# Fitting a nanobody to a helical surface of heme oxygenase

A protein surface that mixes acidic and oily side chains poses an awkward chemical problem. Methionine and leucine are readily buried, whereas glutamate and aspartate give up their surrounding water only at a cost. The target here, a staphylobilin-producing heme oxygenase, presented both kinds side by side on a mostly helical site, and the binder was a nanobody of 125 residues. All structures and binding effects described below were inferred by computation, and none was measured.

Target sequence: MFVNIVQFPPVRKGKDEEFTKWFTWSNAVYEKFDGFISRRLLKPTRGKKNYAAIVEHESEETFMAMHLSDERQTAWEKVEPLLDGSPTPGFYEVIITSENK

Starting nanobody: QVQLQESGGGLVQAGGSLRLSCAASGRTSSIRGMGWYRQAPGKEREFVATISPDGYSLYADSVKGRFTISRDNAKNTVYLQMNSLKPEDTAVYYCAAIDPGGRGRVTAASGYNYWGQGTQVTVSS

Co-folded model of the target and the binder:
């Protein structure tokens, strides 16, 4: 399982509702790609105000196919005006998963 | 239209190194990804590596740890540094590019819209 943990820059003042609507809309775009597993928006509960996202894919290849797509480029162009900077990705492979034992 | 030109191929002994270059020209602003494929005689083209405009790279398992793909966006050029070369790396190496109209898998040749003419790499034992 391939994981991208995204740190968003600050959302521009007054744009939080537009940003969360964008995230919801873009979920429908991304979930149609082969190998998509899940995408979650995280709101901080303490300290900093920056949103984060966790995105899971079956493989690095399926993530790369989505990353290079026209659909991803269109989604980025819609969100860019709402952000005060660029997102920072972090790429991981799941190597250990907890079990209920 | 996008044109791709490979260079840097040649003959090298096993364990040696080569660096391939691929320069893109024409309507390069629409390219999403660039990469390398290779084809040995009598075989189908095989994925080697690809790189996104923001520098994220994907490798075939057979070359991980030995090959490094990189890009210079100002020059519209992608590089493949090939280290620890083996006789089985002998092939024609093709540069390939995806534009917005491409919908294939990034590890399948059908996912790439533009191709160079190829450069021969020969690894002698």
């Amino acid at each position: 399982m391939f994981v991208n943990i995204v740190q968003f820059p600050p959302v521009r003042k007054g744009k939080d509702e537009e940003f969360t609507k964008w995230f919801t809309w873009s979920n429908a775009v991304y979930e149609k790609f082969d190998g998509f597993i899940s995408r979650r928006l995280l709101k901080p509960t303490r300290g900093k105000k920056n949103y984060a996202a966790i995105v899971e894919h079956e493989s690095e290849e399926t993530f790369m196919a989505m990353h290079l797509s026209d659909e991803r480029q269109t989604a980025w162009e819609k969100v860019e005006p709402l952000l005060d900077g660029s997102p920072t990705p972090g790429f991981y492979e799941v190597i250990i998963t907890s079990e209920n034992k | 239209q996008v044109q791709l030109q490979e260079s840097g191929g040649g003959l090298v002994q096993a364990g040696g190194s080569l660096r391939l270059s691929c320069a893109a020209s024409g309507r390069t602003s629409s390219i999403r990804g660039m990469g390398w494929y290779r084809q040995a005689p009598g075989k189908e083209r095989e994925f080697v590596a690809t790189i996104s405009p923001d520098g994220y790279s994907l490798y075939a398992d057979s070359v991980k740890g030995r090959f490094t793909i990189s890009r210079d966006n100002a020059k519209n050029t992608v590089y493949l540094q090939m280290n620890s070369l083996k006789p089985e790396d002998t092939a024609v190496y093709y540069c390939a590019a995806i534009d917005p109209g491409g919908r294939g898998r990034v590890t399948a040749a059908s996912g790439y819209n533009y191709w160079g003419q190829g450069t021969q790499v020969t690894v002698s034992s």

Residues were numbered sequentially along each chain, without an antibody numbering scheme. Each trial mutated the nanobody's binding loops (CDR1, CDR2 or CDR3) in the parent sequence, meaning the best design up to that point. Only a variant that ranked better replaced the parent.

## The CDR2 and CDR3 loops

In the first trial, given I51D and Y56N in CDR2, predicted binding dropped. Neither parent nor variant could be placed reliably on the target, so contacts offered no explanation. Both mutations traded hydrophobic surface for a polar group, but their effects could not be separated.

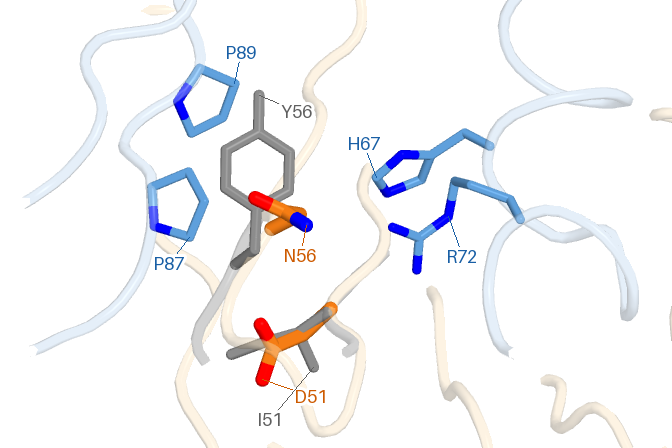
Y56N and I51D near target His67, Arg72, Pro87 and Pro89, with the old binder laid onto the new pose, old side chains in gray, new ones in orange and target residues in blue. The close-ups each come from a single predicted structure, whose polar contacts are dashed; the text counts only contacts that most of the models share.

With P100K and R105H installed in CDR3, the nanobody was predicted to be an equivalent binder. A rigid proline became a flexible, positive lysine, and an arginine became a mostly neutral histidine, leaving the net charge about the same. The binding geometry remained uncertain, and the parent sequence was kept.

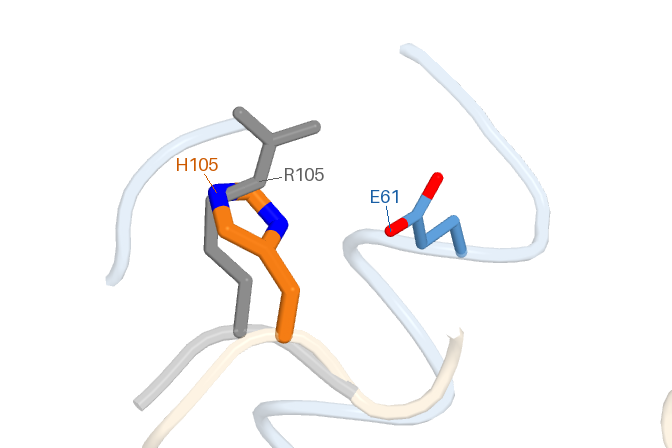
R105H beside target Glu61.

For the binder carrying S52F in CDR2 and P100H in CDR3, the computed association was disfavored relative to the parent sequence. Both mutations added an aromatic ring, but without a dependable model of either complex, the loss could not be traced to a residue or a contact.

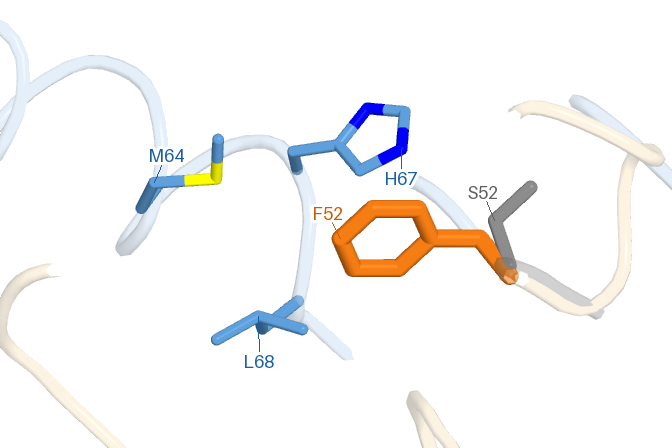
S52F near target Met64, His67 and Leu68, with the old binder laid onto the new pose.

The next trial concerned G111R in CDR3, which was predicted to help binding. The glycine-bearing parent had no well-defined placement, whereas the variant did, with Arg111 hydrogen-bonded to the backbone of target Leu68. Arginine offers hydrogen-bond donors at the end of a long side chain, which suits an exposed backbone carbonyl and may have helped anchor the loop. G111R was carried forward.

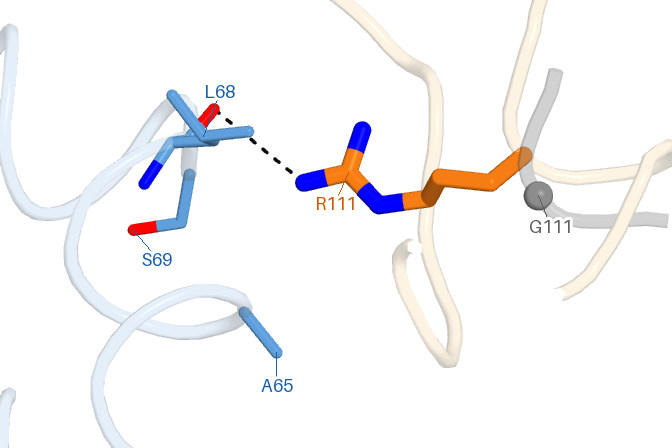
G111R with target Ala65, Leu68 and Ser69.

## CDR2 and the patch around target Met64

Modeling suggested that, upon S57H in CDR2, the binder gained affinity. Ser57 had only grazed target Glu60, and His57 made similarly light contact with Glu60 and Met64. The larger change was next door, where binder Tyr56 lost its packing against target Phe2 and Glu60 and its hydrogen bond to Glu60, and came to rest against His67 and Pro89. The benefit may therefore have been indirect, arising from how the neighboring ring was seated. S57H joined the parent sequence.

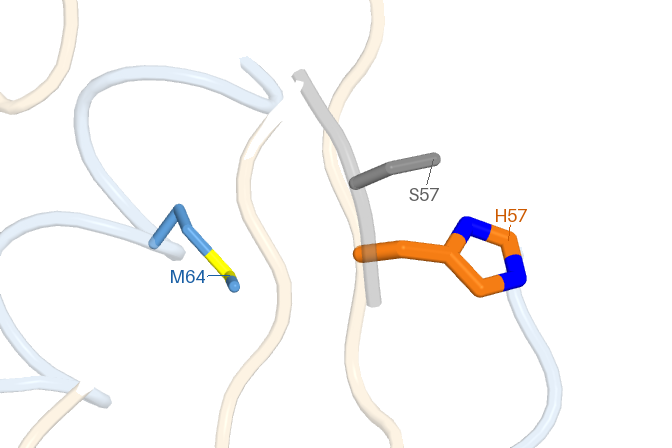
S57H beside target Met64.

Predicted binding, given T50Y in CDR2, dropped steeply. Thr50 had rested against target Met64, and the tyrosine variant could no longer be positioned with confidence. A plausible reading was that threonine already filled the available space, leaving no room for a large ring.

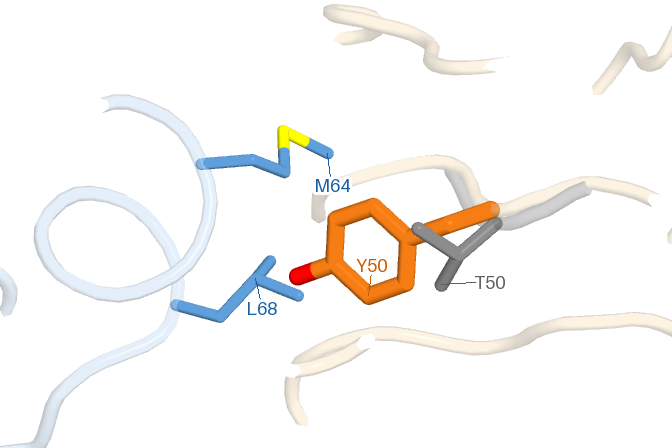
T50Y near target Met64 and Leu68, with the variant laid onto the earlier design's pose.

With Y56K installed in CDR2, the nanobody was expected to be a far inferior binder. Tyr56 had lain against target Phe63, Met64, His67, Pro89 and Phe91, a largely nonpolar cluster, and no reliable complex emerged with lysine. Burying a charged amine among such residues would strip away its water without supplying a countercharge, which probably accounted for the loss.

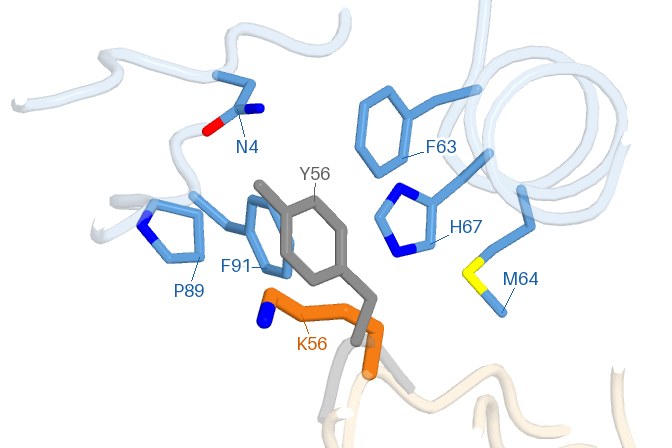
Y56K among target Asn4, Phe63, Met64, His67, Pro89 and Phe91.

## The acidic flanks of the site

For the binder carrying T107K in CDR3, the modeled association was on par with that of the parent sequence. Thr107 had both packed against target Glu61 and hydrogen-bonded to it. Lys107 kept the packing and made a hydrogen bond through its backbone, but formed no salt bridge. Placing a positive charge near an acid was evidently not enough, and threonine stayed.

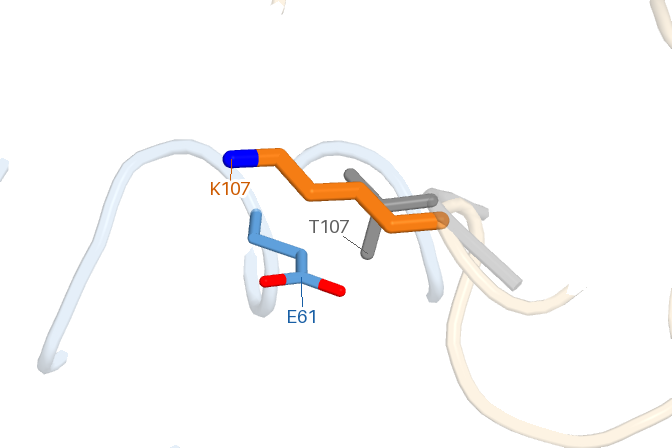
T107K beside target Glu61.

Next came R103S in CDR3, which left predicted binding essentially unchanged. Arg103 had formed salt bridges with target Asp70 and Glu71, while serine made no lasting contact, and binder Ile98 also lost its packing against target Leu68. These losses did not explain the level outcome, although exposed salt bridges often yield little net energy because water competes for both partners. The mutation was not kept.

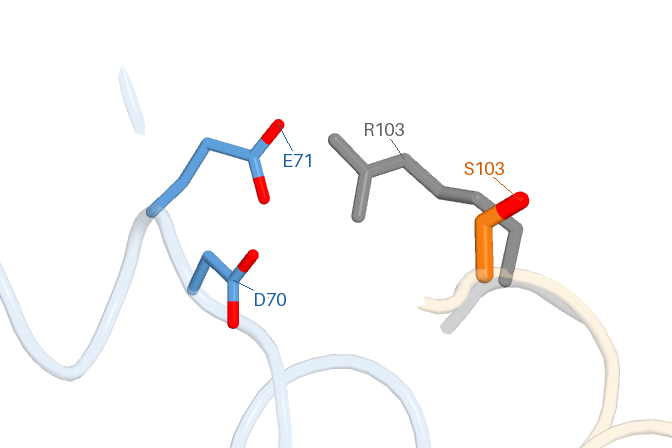
R103S with target Asp70 and Glu71.

Modeling indicated that, upon L58Y in CDR2, the binder gained affinity. Leucine and tyrosine packed against the same target residues, Glu60, Glu61 and Met64, so no new partner accounted for the gain. Tyrosine may simply have matched this mixed surface better, since its ring can lie against methionine while its hydroxyl tolerates acids and water. L58Y entered the parent sequence alongside G111R and S57H.

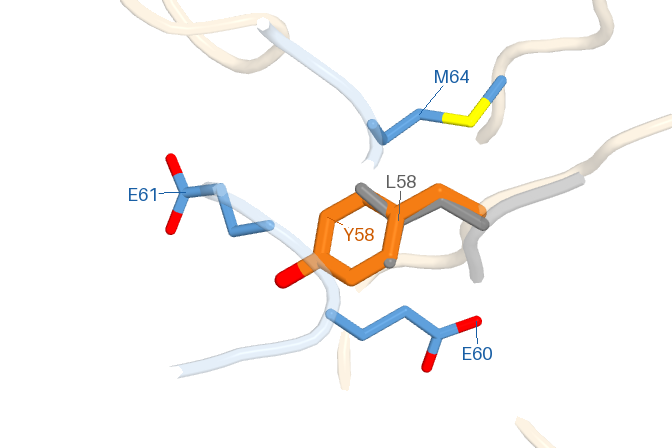
L58Y with target Glu60, Glu61 and Met64.

## Around target His67 and Leu68

Given R32I in CDR1 and D54A in CDR2, computed binding fell sharply. Arg32 had formed a salt bridge with target Asp70 and leaned on Gln73, while Asp54 had packed against target His67 and hydrogen-bonded to it. Neither nonpolar replacement could supply those polar interactions, and the variant had no trustworthy placement. Either mutation, or both, could have been responsible.

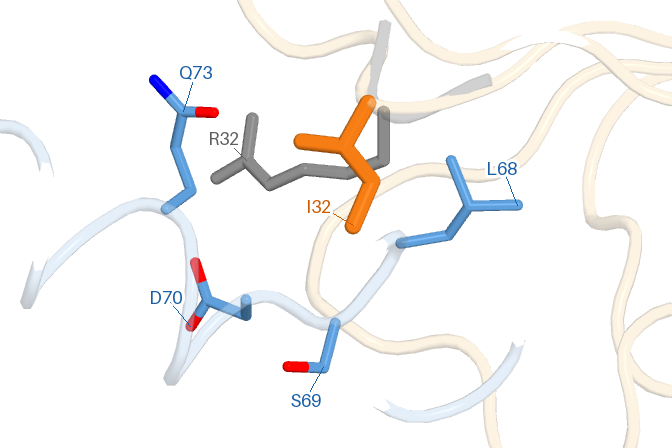
R32I near target Leu68, Ser69, Asp70 and Gln73.

With G33Q installed in CDR1, the nanobody was predicted to be a much poorer binder. Gly33 had only brushed target Leu68, yet with glutamine the complex became ill-defined. A glycine with little contact can still matter, either by leaving room for its neighbors or by permitting an unusual backbone shape, and either role might have applied here.

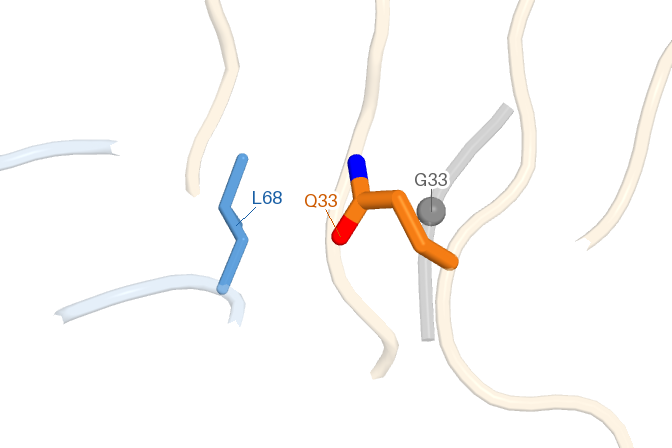
G33Q beside target Leu68.

For the binder carrying D54Y in CDR2, the predicted association was disfavored relative to the parent sequence. Asp54 had engaged only target His67. Tyr54 packed against His67, Arg72 and Trp76 and hydrogen-bonded to Gln73 and Trp76, while binder Ser52 gained a hydrogen bond to His67. The broader contact thus gave no obvious reason for the decline. Perhaps the lost hydrogen bond between aspartate and histidine was worth more than its replacements.

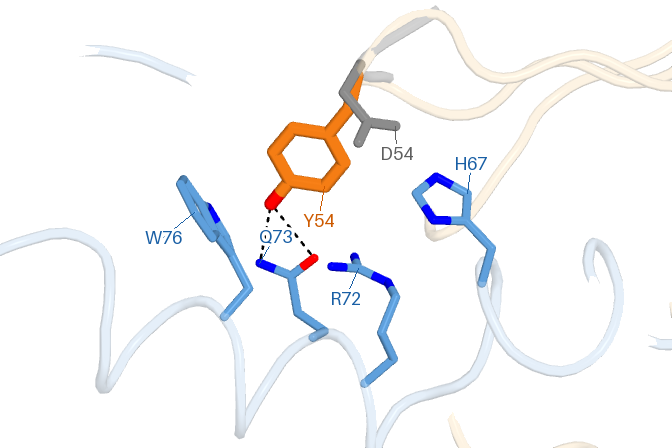
D54Y with target His67, Arg72, Gln73 and Trp76.

The following trial turned to S52T in CDR2, which made no appreciable difference to predicted binding. Serine had lightly touched target Met64, His67 and Leu68, and threonine, with its extra methyl group, packed against the latter two. Elsewhere, binder Arg103 and Val106 gained contact with target Phe33 and Glu61, respectively, but Thr50 lost its packing against target Met64 and Arg111 its hydrogen bond to target Leu68. The gains and losses may have canceled, and serine was retained.

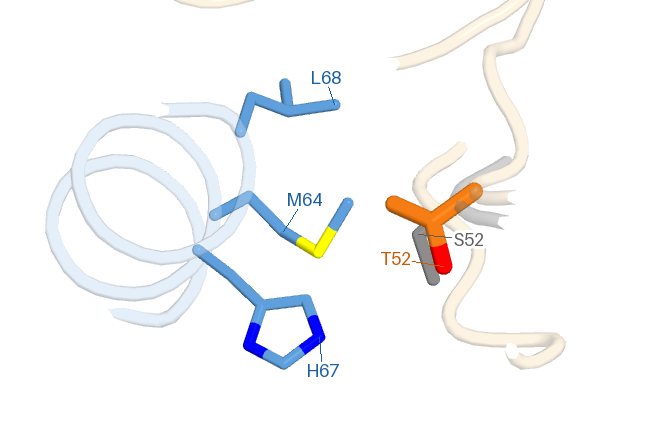
S52T with target Met64, His67 and Leu68.

## The target's carboxylates and the neighboring nonpolar patch

Modeling suggested that, upon R103E in CDR3, the binder lost affinity. In this parent sequence Arg103 formed a salt bridge with target Glu71, and the mutation put a negative charge close to that same acid. Because serine had been tolerated here in an earlier parent, repulsion was a likelier cause than the missing salt bridge. Removing a charge and reversing it tested different things.

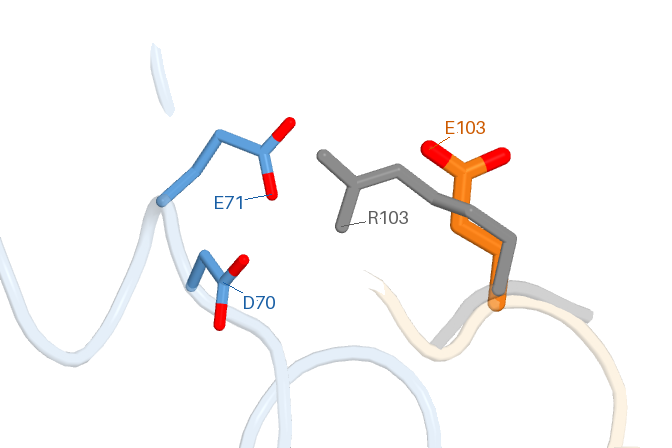
R103E with target Asp70 and Glu71.

Predicted binding, given R32N in CDR1 and R103Y in CDR3, dropped a long way. The two arginines had paired with target Asp70 and Glu71, respectively, and Arg32 had also packed against Gln73. With both charges gone, no convincing arrangement of the complex remained. Both trials that replaced Arg32 fared very badly, which hinted at its importance, but neither isolated it, and the bulk of Tyr103 could also have contributed.

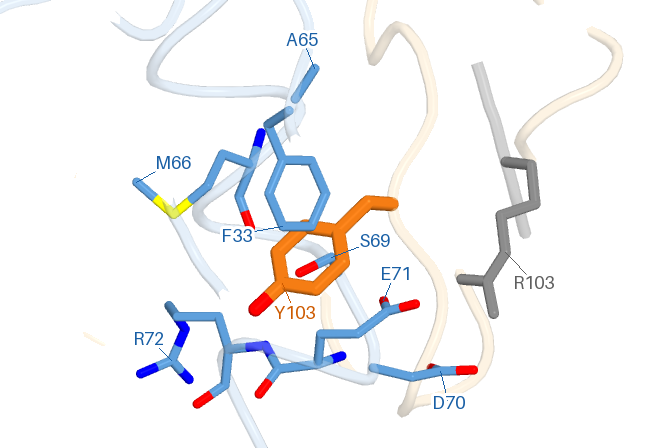
R103Y near target Phe33, Ala65, Met66, Ser69, Asp70, Glu71 and Arg72, with the variant laid onto the earlier design's pose.

With T107K installed again, now in a parent containing Tyr58, the nanobody was computed to be an equivalent binder. Threonine's hydrogen bond to target Glu61 gave way to packing of lysine against the same residue. Once more no salt bridge formed, and the mutation was set aside.

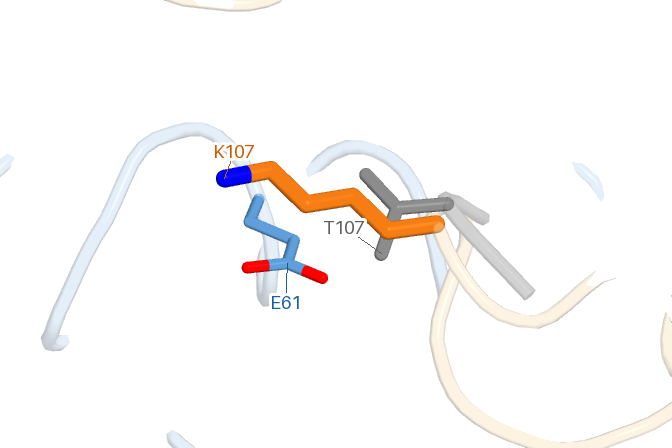
T107K next to target Glu61.

For the binder carrying Y56V in CDR2 and D99G in CDR3, the modeled association was favored over that of the parent sequence. Val56 kept tyrosine's packing against target Met64, His67 and Phe91, though it no longer reached Phe63 or Pro89. Unlike the asparagine and lysine tried there, valine preserved a nonpolar surface. Asp99 had made no persistent target contact, while Gly99 just reached target Asp70, so removing a negative charge near that acid, or loosening the loop, may have helped. Neither mutation could be credited alone, and both were kept.

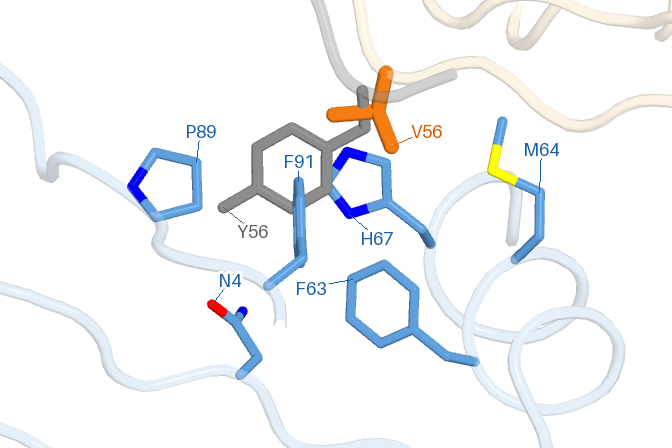
Y56V among target Asn4, Phe63, Met64, His67, Pro89 and Phe91.

## The whole interface

The best design overall combined Y56V, S57H, L58Y, D99G and G111R. It ranked far above the starting nanobody in predicted binding, and its interface was modeled with confidence.

Final sequence: QVQLQESGGGLVQAGGSLRLSCAASGRTSSIRGMGWYRQAPGKEREFVATISPDGVHYYADSVKGRFTISRDNAKNTVYLQMNSLKPEDTAVYYCAAIGPGGRGRVTAASRYNYWGQGTQVTVSS

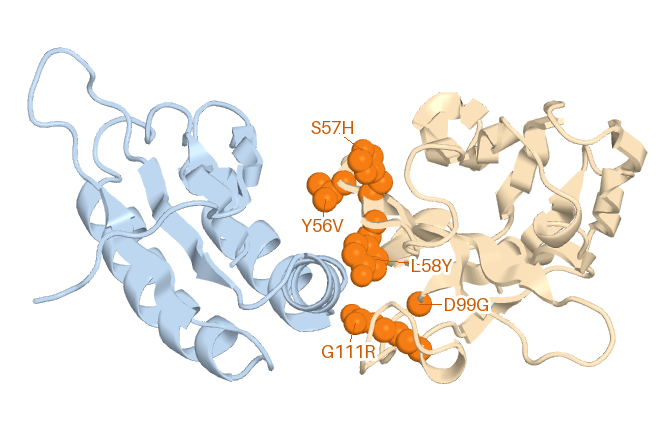
The final complex, with the target in pale blue, the binder in pale orange and the side chains that differ from the start as orange spheres.

The predictions favored a binder that covered the target's nonpolar center with uncharged side chains of suitable size. Binder Thr50, Val56, Tyr58 and Val106 gathered around target Met64, while Ile98 lay against target Leu68. Position 56 appeared to need hydrophobic character, though not necessarily a ring. Tyrosine was preferred to leucine at 58, where the patch met the acids, and histidine to serine at 57.

Around that center, the favored design met the target's acids with positive charges. Binder Arg32 paired with target Asp70, Arg103 with Glu71, Arg105 with Glu61, and framework Lys64 with Glu60. Hydrogen bonds linked binder Asp54 to target His67, Thr107 to Glu61, the Gly101 backbone to Asp70, and Arg111 to the backbone of Ala65 and Leu68. Single mutations supported arginine at 111 and aspartate over tyrosine at 54, whereas position 103 tolerated serine and 107 tolerated lysine.

The predictions disfavored a large ring at binder position 50, a long side chain in place of Gly33, a positive charge at 56 and a negative charge at 103. They also argued against losing Arg32 together with either Asp54 or Arg103. Overall, they favored a snug, largely nonpolar center bordered by hydrogen-bonding and positively charged side chains.